# Nanobody variants against a Weissella phage tail assembly chaperone

The starting design is a nanobody (VHH) that sits with its CDR3 loop against the helices of its target, a phage tail assembly chaperone from Weissella. All structures and binding outcomes here are computational predictions, and none comes from an experiment.

Target sequence: MNIKVEQLAKKPFEVKGSVKNLKKTYIFQKEMAQMETLTEDNQGIEVFDAMADMIEKLIDYIDTMLHLTDKQREALEDLEQQEVINIAQYIAMKIMGMDDADIKKALSGEEESDEGLVTPEAE

Starting nanobody: QVQLQESGGGLVQAGGSLRLSCAASGSILSAFFITWYRQAPGKQREWVATMPPGGGTEYASSVEGRFTLSRDNAKNTVYLQMNSLKPEDTAVYYCNLKMLFTQYWGQGTQVTVSS

Numbering runs sequentially along each chain rather than by an antibody scheme, and residues belong to the nanobody unless marked as the target's.

In CDR3, M99 rests on target A92, M93 and M96, L100 on target F28, Q29, M32 and Q89, and F101 on target M32, L58 and I85. The loop also hydrogen-bonds to target Q89 and A106, and K98 forms a salt bridge with target E36. In CDR1, I28, A31 and F32 gather around target M98, and F33 meets target Q29. P53 of CDR2 touches target Y26 and M96.

## Variants

1. S27K+A31L+F101S sharply lowers predicted affinity, so the starting sequence remains the working design. The variant cannot be placed reliably, leaving only the old contacts as a guide. Serine is too small and polar to cover target M32, L58 and I85 as F101 does, and leucine at 31 may crowd target M98, but the effects cannot be separated.

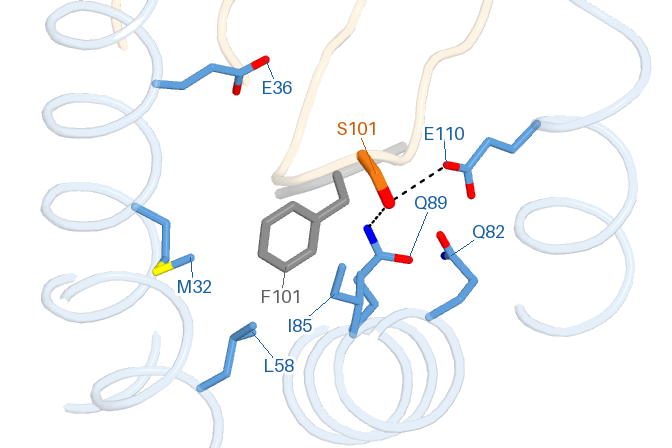
F101S beside target M32, L58, I85 and Q89, with the old side chain gray, the new one orange and target residues blue. The close-ups each come from a single predicted structure, whose polar contacts are dashed; only those that persist from model to model count as bonds in the text.

2. With M99E+F101L, computed binding goes far down, and no dependable pose emerges. Glutamate would bring a charge to the nonpolar patch of target A92, M93 and M96, which is usually costly. Leucine at 101 stays hydrophobic but may fill less of the space between target M32, L58 and I85.

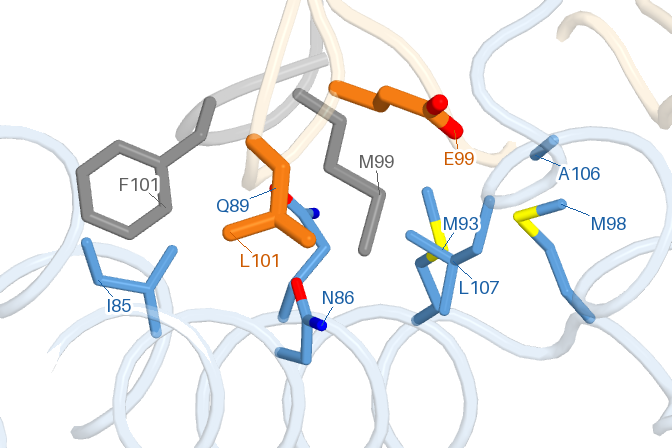
M99E+F101L laid onto the earlier design's pose, near target I85, Q89 and M93.

3. G26S+A31L+L100W is much less likely to bind, by the model. Its position on the target is uncertain. G26 has no lasting contact to lose, whereas A31 lies against target M98 and L100 among target F28, Q29, M32 and Q89. Added bulk at either occupied site could push the surfaces apart.

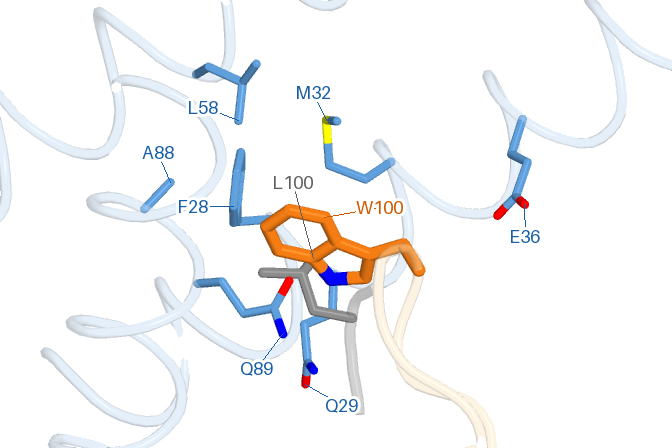
L100W among target F28, Q29, M32 and Q89.

4. S30F+M99F improves predicted binding and becomes the working design. S30 has no steady partner, but F30 reaches target G97 and M98, extending the nonpolar face of CDR1. F99 keeps methionine's contacts with target A92, M93 and M96 and adds target Q29, though its backbone hydrogen bond to target Q89 disappears. The added aromatic packing apparently outweighs this and the contacts lost by P53, F101 and T102, although neither ring can be credited alone.

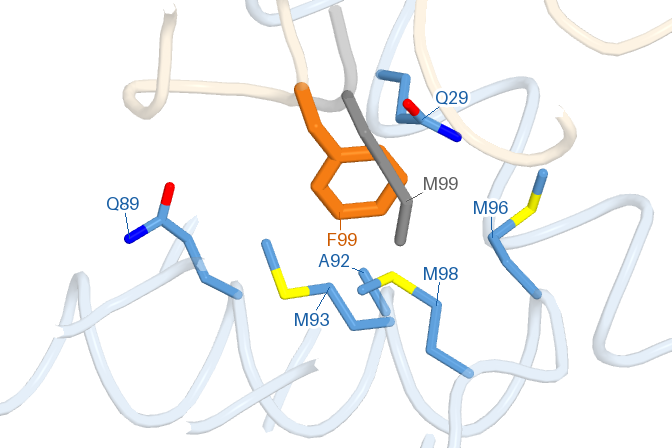
M99F with target Q29, A92, M93 and M96.

5. For F33Y+L100I, predicted affinity is higher, and both substitutions join the working design. F33 by now only grazes target Q29, whereas Y33 settles against it, perhaps because a ring with a hydroxyl suits that polar neighbor. I100 touches the same residues as leucine, with its branch nearer the backbone. A31 gains target M96, P53 regains target Y26 and F101 regains target L58, suggesting a closer fit overall.

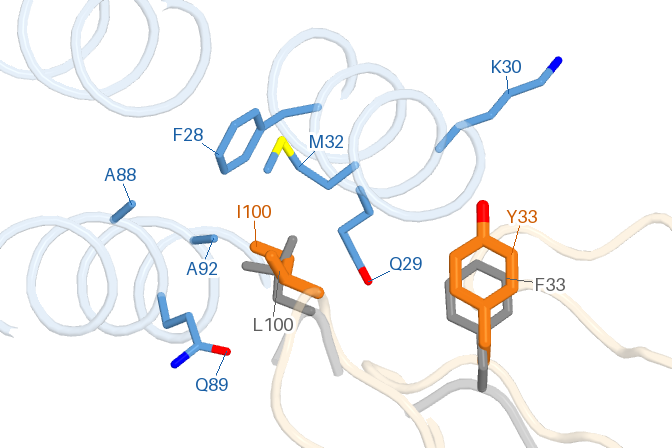
F33Y+L100I beside target F28, Q29, K30 and M32.

6. S27N+Q103S leaves predicted binding essentially unchanged and is not adopted. Position 27 keeps its backbone hydrogen bond to target D102, an interaction that need not depend on the side chain. Neither glutamine nor serine at 103 holds a contact with the target.

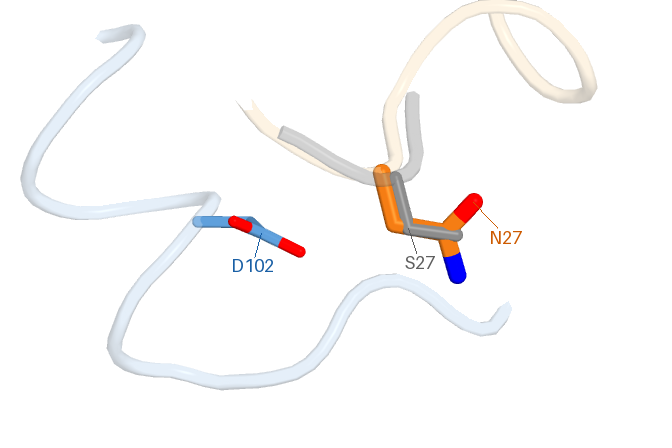
S27N next to target D102.

7. F30S+Y33F+I100L sends computed binding steeply down. These reversions leave M99F as the only change from the start. S30 gives up the ring's packing on target M96, G97 and M98, while V2 parts from target A106 and I28 from target D102. F33 and L100 keep their partners, so the missing ring is the most visible explanation, though it is not isolated.

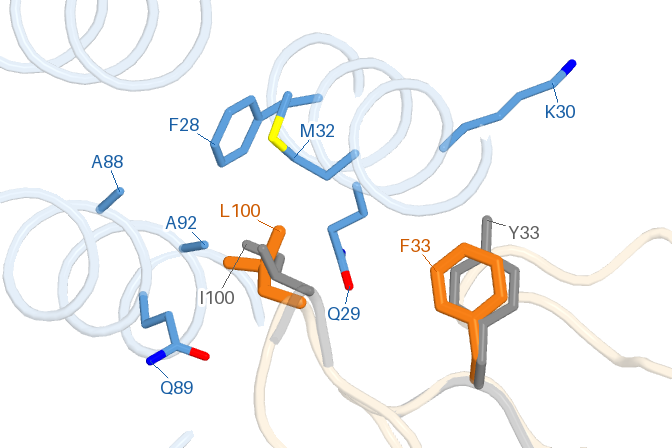
Y33F+I100L with target F28, Q29, M32 and Q89.

8. With S27H+F99I, predicted affinity is much lower. I99 still touches target Q29 and M93 but falls short of target A92 and M96, and F101 loses target L58. A short, branched side chain seems unable to span this patch. H27 also loses the backbone hydrogen bond to target D102, so either loop could contribute.

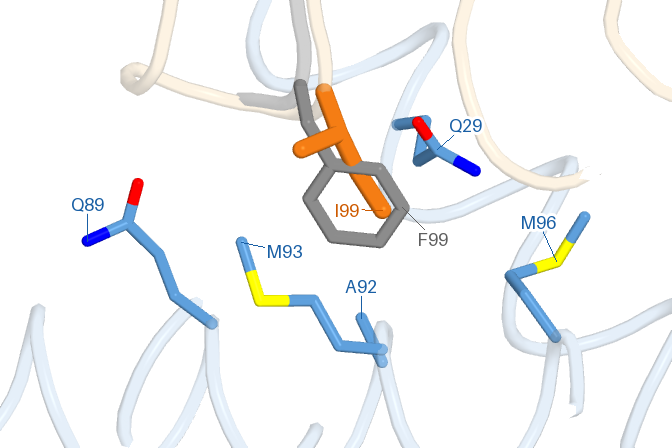
F99I facing target Q29, A92, M93 and M96.

9. A31H+F99T greatly reduces predicted binding, and the model settles on no convincing arrangement. Histidine would need more room than alanine occupies against target M96 and M98. Threonine at 99 would offer a small, partly polar group to the methionine-rich surface that phenylalanine covers. Both are plausible causes.

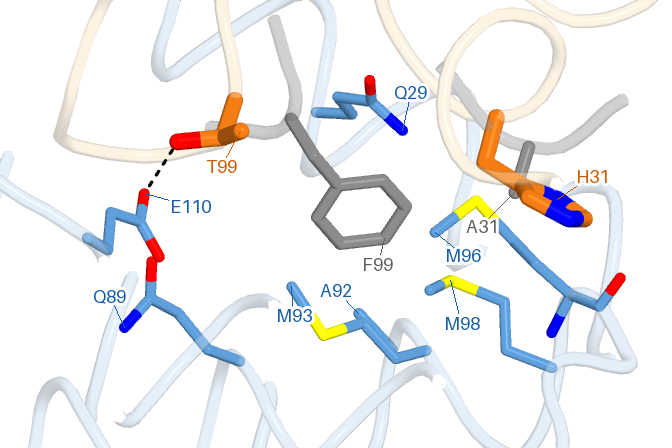
A31H+F99T near target A92, M93, M96 and M98.

10. F99Y+F101W makes the nanobody far less likely to bind, by the model. There is no trustworthy pose to inspect, but keeping both positions aromatic is evidently insufficient. The tyrosine hydroxyl might be buried without a partner, or tryptophan might overfill the site F101 occupies among target M32, M54, L58 and I85.

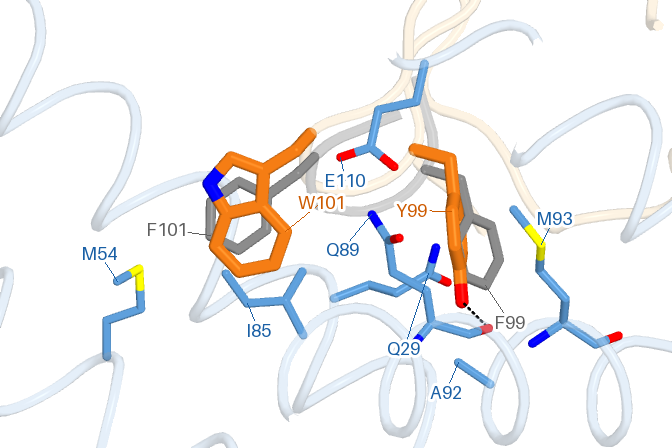
F99Y+F101W with target M54, I85, A92 and M93.

11. For S27N+F30I, computed binding goes down. I30 only brushes target M96 and M98 and no longer meets target G97. The rest of CDR1 loosens too: N27 lacks the hydrogen bond to target D102, I28 leaves that residue, and F32 shifts from target M98 to M93. Since S27N is tolerated in variant 6, the smaller side chain at 30 is the likelier cause.

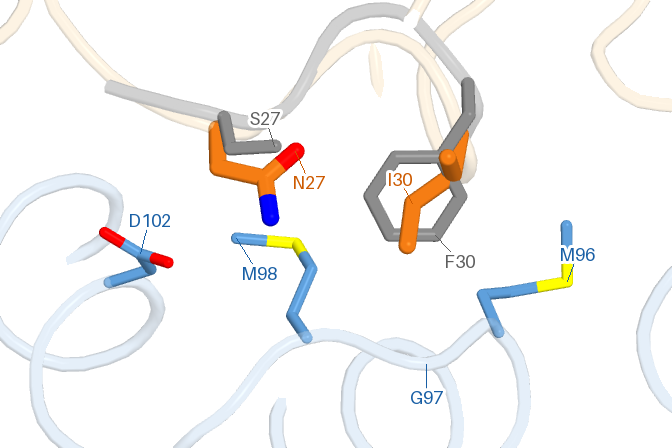
S27N+F30I along target M96, G97, M98 and D102.

12. S27A+I28L gives a far lower predicted affinity, with no reliable placement on the target. In the working design, S27 makes a backbone hydrogen bond to target D102, and I28 lies against target M98 and D102. Different branching at 28 could unsettle this end of CDR1, but the contacts do not explain so large a loss from such mild substitutions.

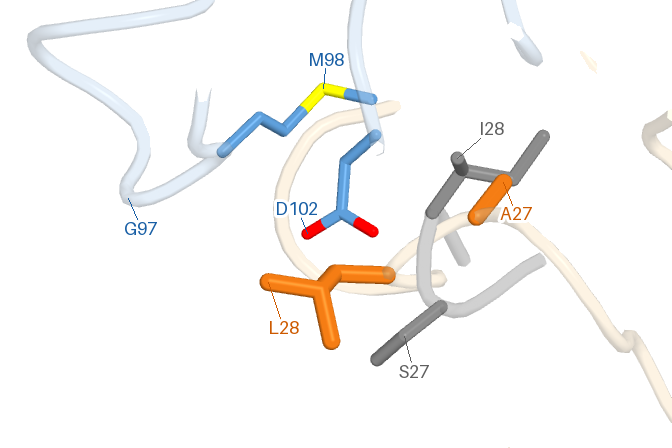
S27A+I28L beside target G97, M98 and D102.

13. With G26S+I100L, predicted binding is reduced. S26 picks up target K105, while I28 loses target D102. L100 meets target F28, Q29, M32 and Q89 just as isoleucine does, so any cost there would lie in finer details of shape. Replacing the flexible glycine could equally alter the path of CDR1.

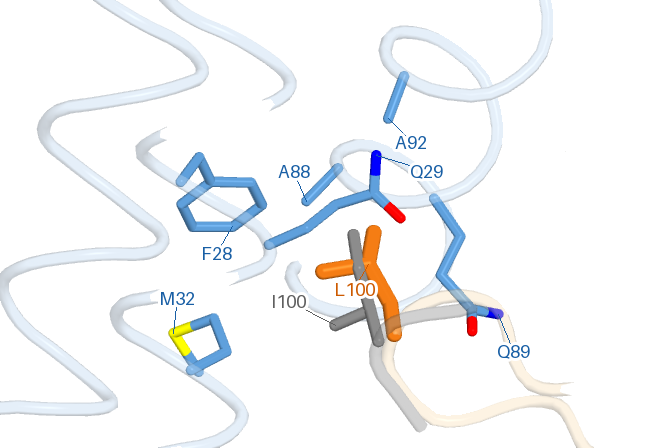
I100L among target F28, Q29, M32 and Q89.

14. G26P+G54N+Y104R brings a large drop in computed binding. P26 comes against target K105 and N54 closes on target Y26, but R104 loses tyrosine's hydrogen bond to the backbone of target A106 and finds no replacement. F30 and F32 both leave target M98, possibly because proline constrains CDR1. The new peripheral contacts appear not to repay these losses.

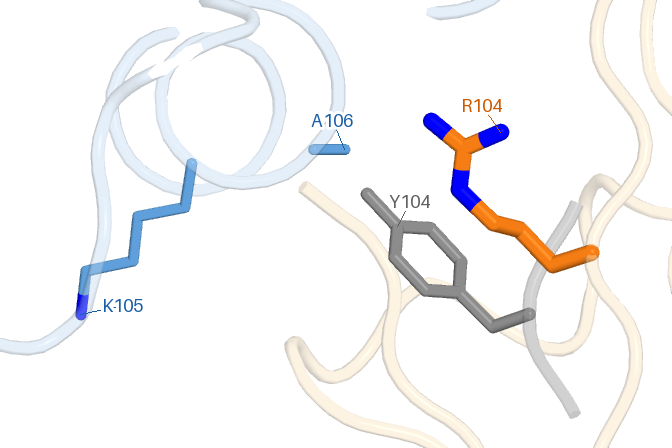
Y104R near target K105 and A106.

15. S27N+T102I+Q103S has higher predicted affinity, and all three substitutions enter the working design. It differs from variant 6 only by T102I, which therefore accounts for the gain in this background. Threonine's hydrogen bonds to target Q89 give way to isoleucine packing against target Q89 and E110. Those polar residues have nonpolar stems, and covering them may be worth more than bonds that water can also supply. Positions 27 and 103 behave as before.

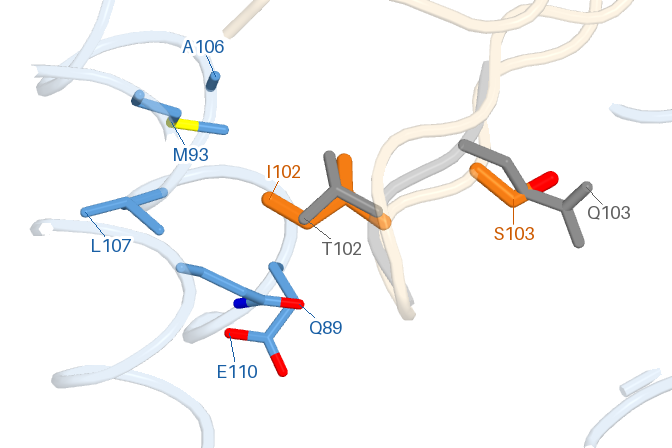
T102I+Q103S with target Q89, M93 and E110.

16. With P52A+K98N, predicted binding is about the same, and the working design stays as it is. Position 52 has no steady contact either way. N98 replaces the salt bridge to target E36 with a hydrogen bond, and the backbone bond to target Q89 passes from F101 to I100. F101 also loses target L58, while A31 and Y33 gain contacts with target Q29 and K30, respectively. These exchanges seem to balance.

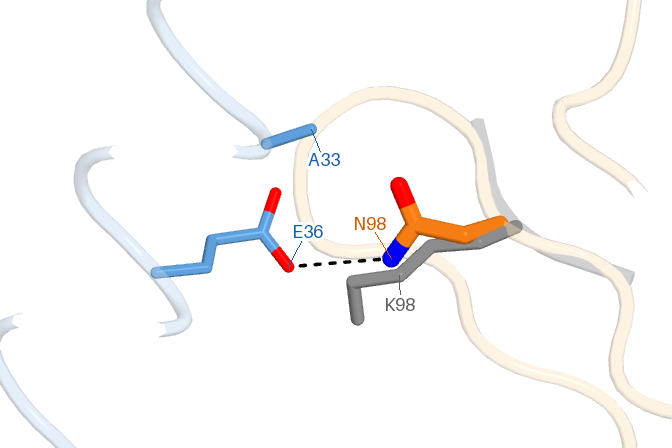
K98N beside target A33 and E36.

17. F30Y+F32A+I100L is less likely to bind, by the model. Y30 turns from target G97 and M98 to target M96, hydrogen-bonding to its backbone. A32 cannot reach target M98, and A31 loses it as well. L100 retains isoleucine's partners and adds target Q29. New hydrogen bonds appear elsewhere, but they seem a poor exchange for uncovering the methionine.

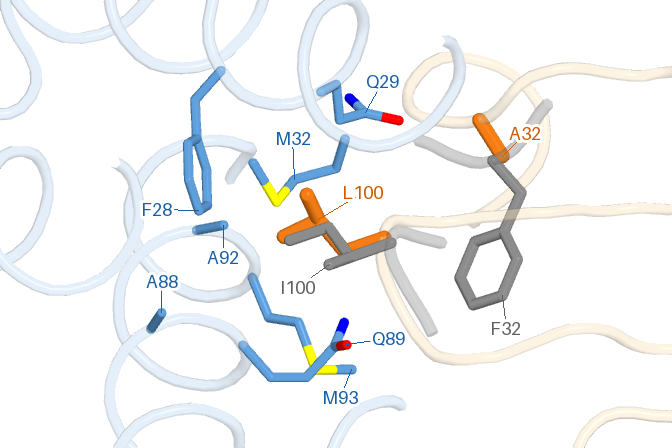
F32A+I100L near target F28, Q29, M32 and M93.

18. For F30S+I100L+I102T, predicted binding is strongly reduced. S30 abandons target G97 and M98, N27 and I28 detach from target D102, and V2 leaves target A106, much as in variant 7. T102 recovers its hydrogen bonds to target Q89 but undoes the favorable change of variant 15. L100 stays in its site, and its share of the loss is unclear.

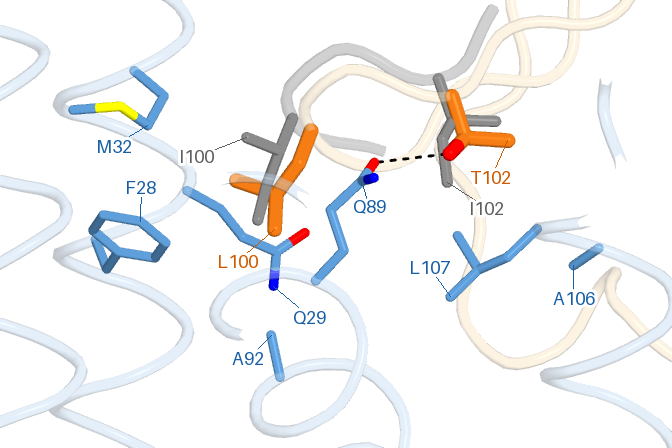
I100L+I102T with target F28, M32, Q89 and A106.

## Resulting design

Variant 15 is the best overall, with a confidently modelled interface and far higher predicted affinity than the start. It carries S27N+S30F+F33Y+M99F+L100I+T102I+Q103S.

Final sequence: QVQLQESGGGLVQAGGSLRLSCAASGNILFAFYITWYRQAPGKQREWVATMPPGGGTEYASSVEGRFTLSRDNAKNTVYLQMNSLKPEDTAVYYCNLKFIFISYWGQGTQVTVSS

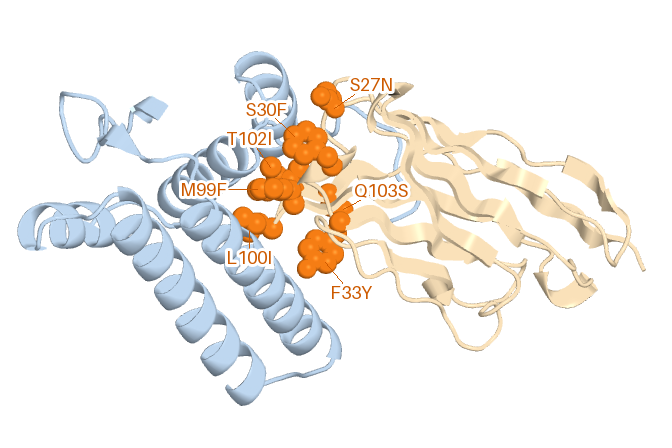
The whole final complex, with the target pale blue, the nanobody pale orange and side chains that differ from the start as orange spheres.

## What the predictions favor

The predictions favor closely fitted hydrophobic side chains along CDR3: phenylalanine at 99 over target A92, M93 and M96, isoleucine at 100 against target F28 and M32, phenylalanine at 101 among target M32, M54, L58 and I85, and isoleucine at 102 beside target Q89 and E110. In CDR1 they favor enclosing target M98 with I28, F30, a small A31 and F32, with Y33 on target Q29.

Polar contacts border this core. The best design keeps the backbone bond from position 27 to target D102 and the bond from Y104 to target A106. Opposite target E36, a neutral hydrogen-bond donor at 98 appears able to stand in for lysine.

The changes to avoid, by these predictions, are short or polar residues at 99, tryptophan at 100 or 101, smaller residues at 101, larger ones at 31, and anything that draws CDR1 off target M98. Because the substitutions come in groups, most of these preferences are inferences, with isoleucine at 102 the most directly supported.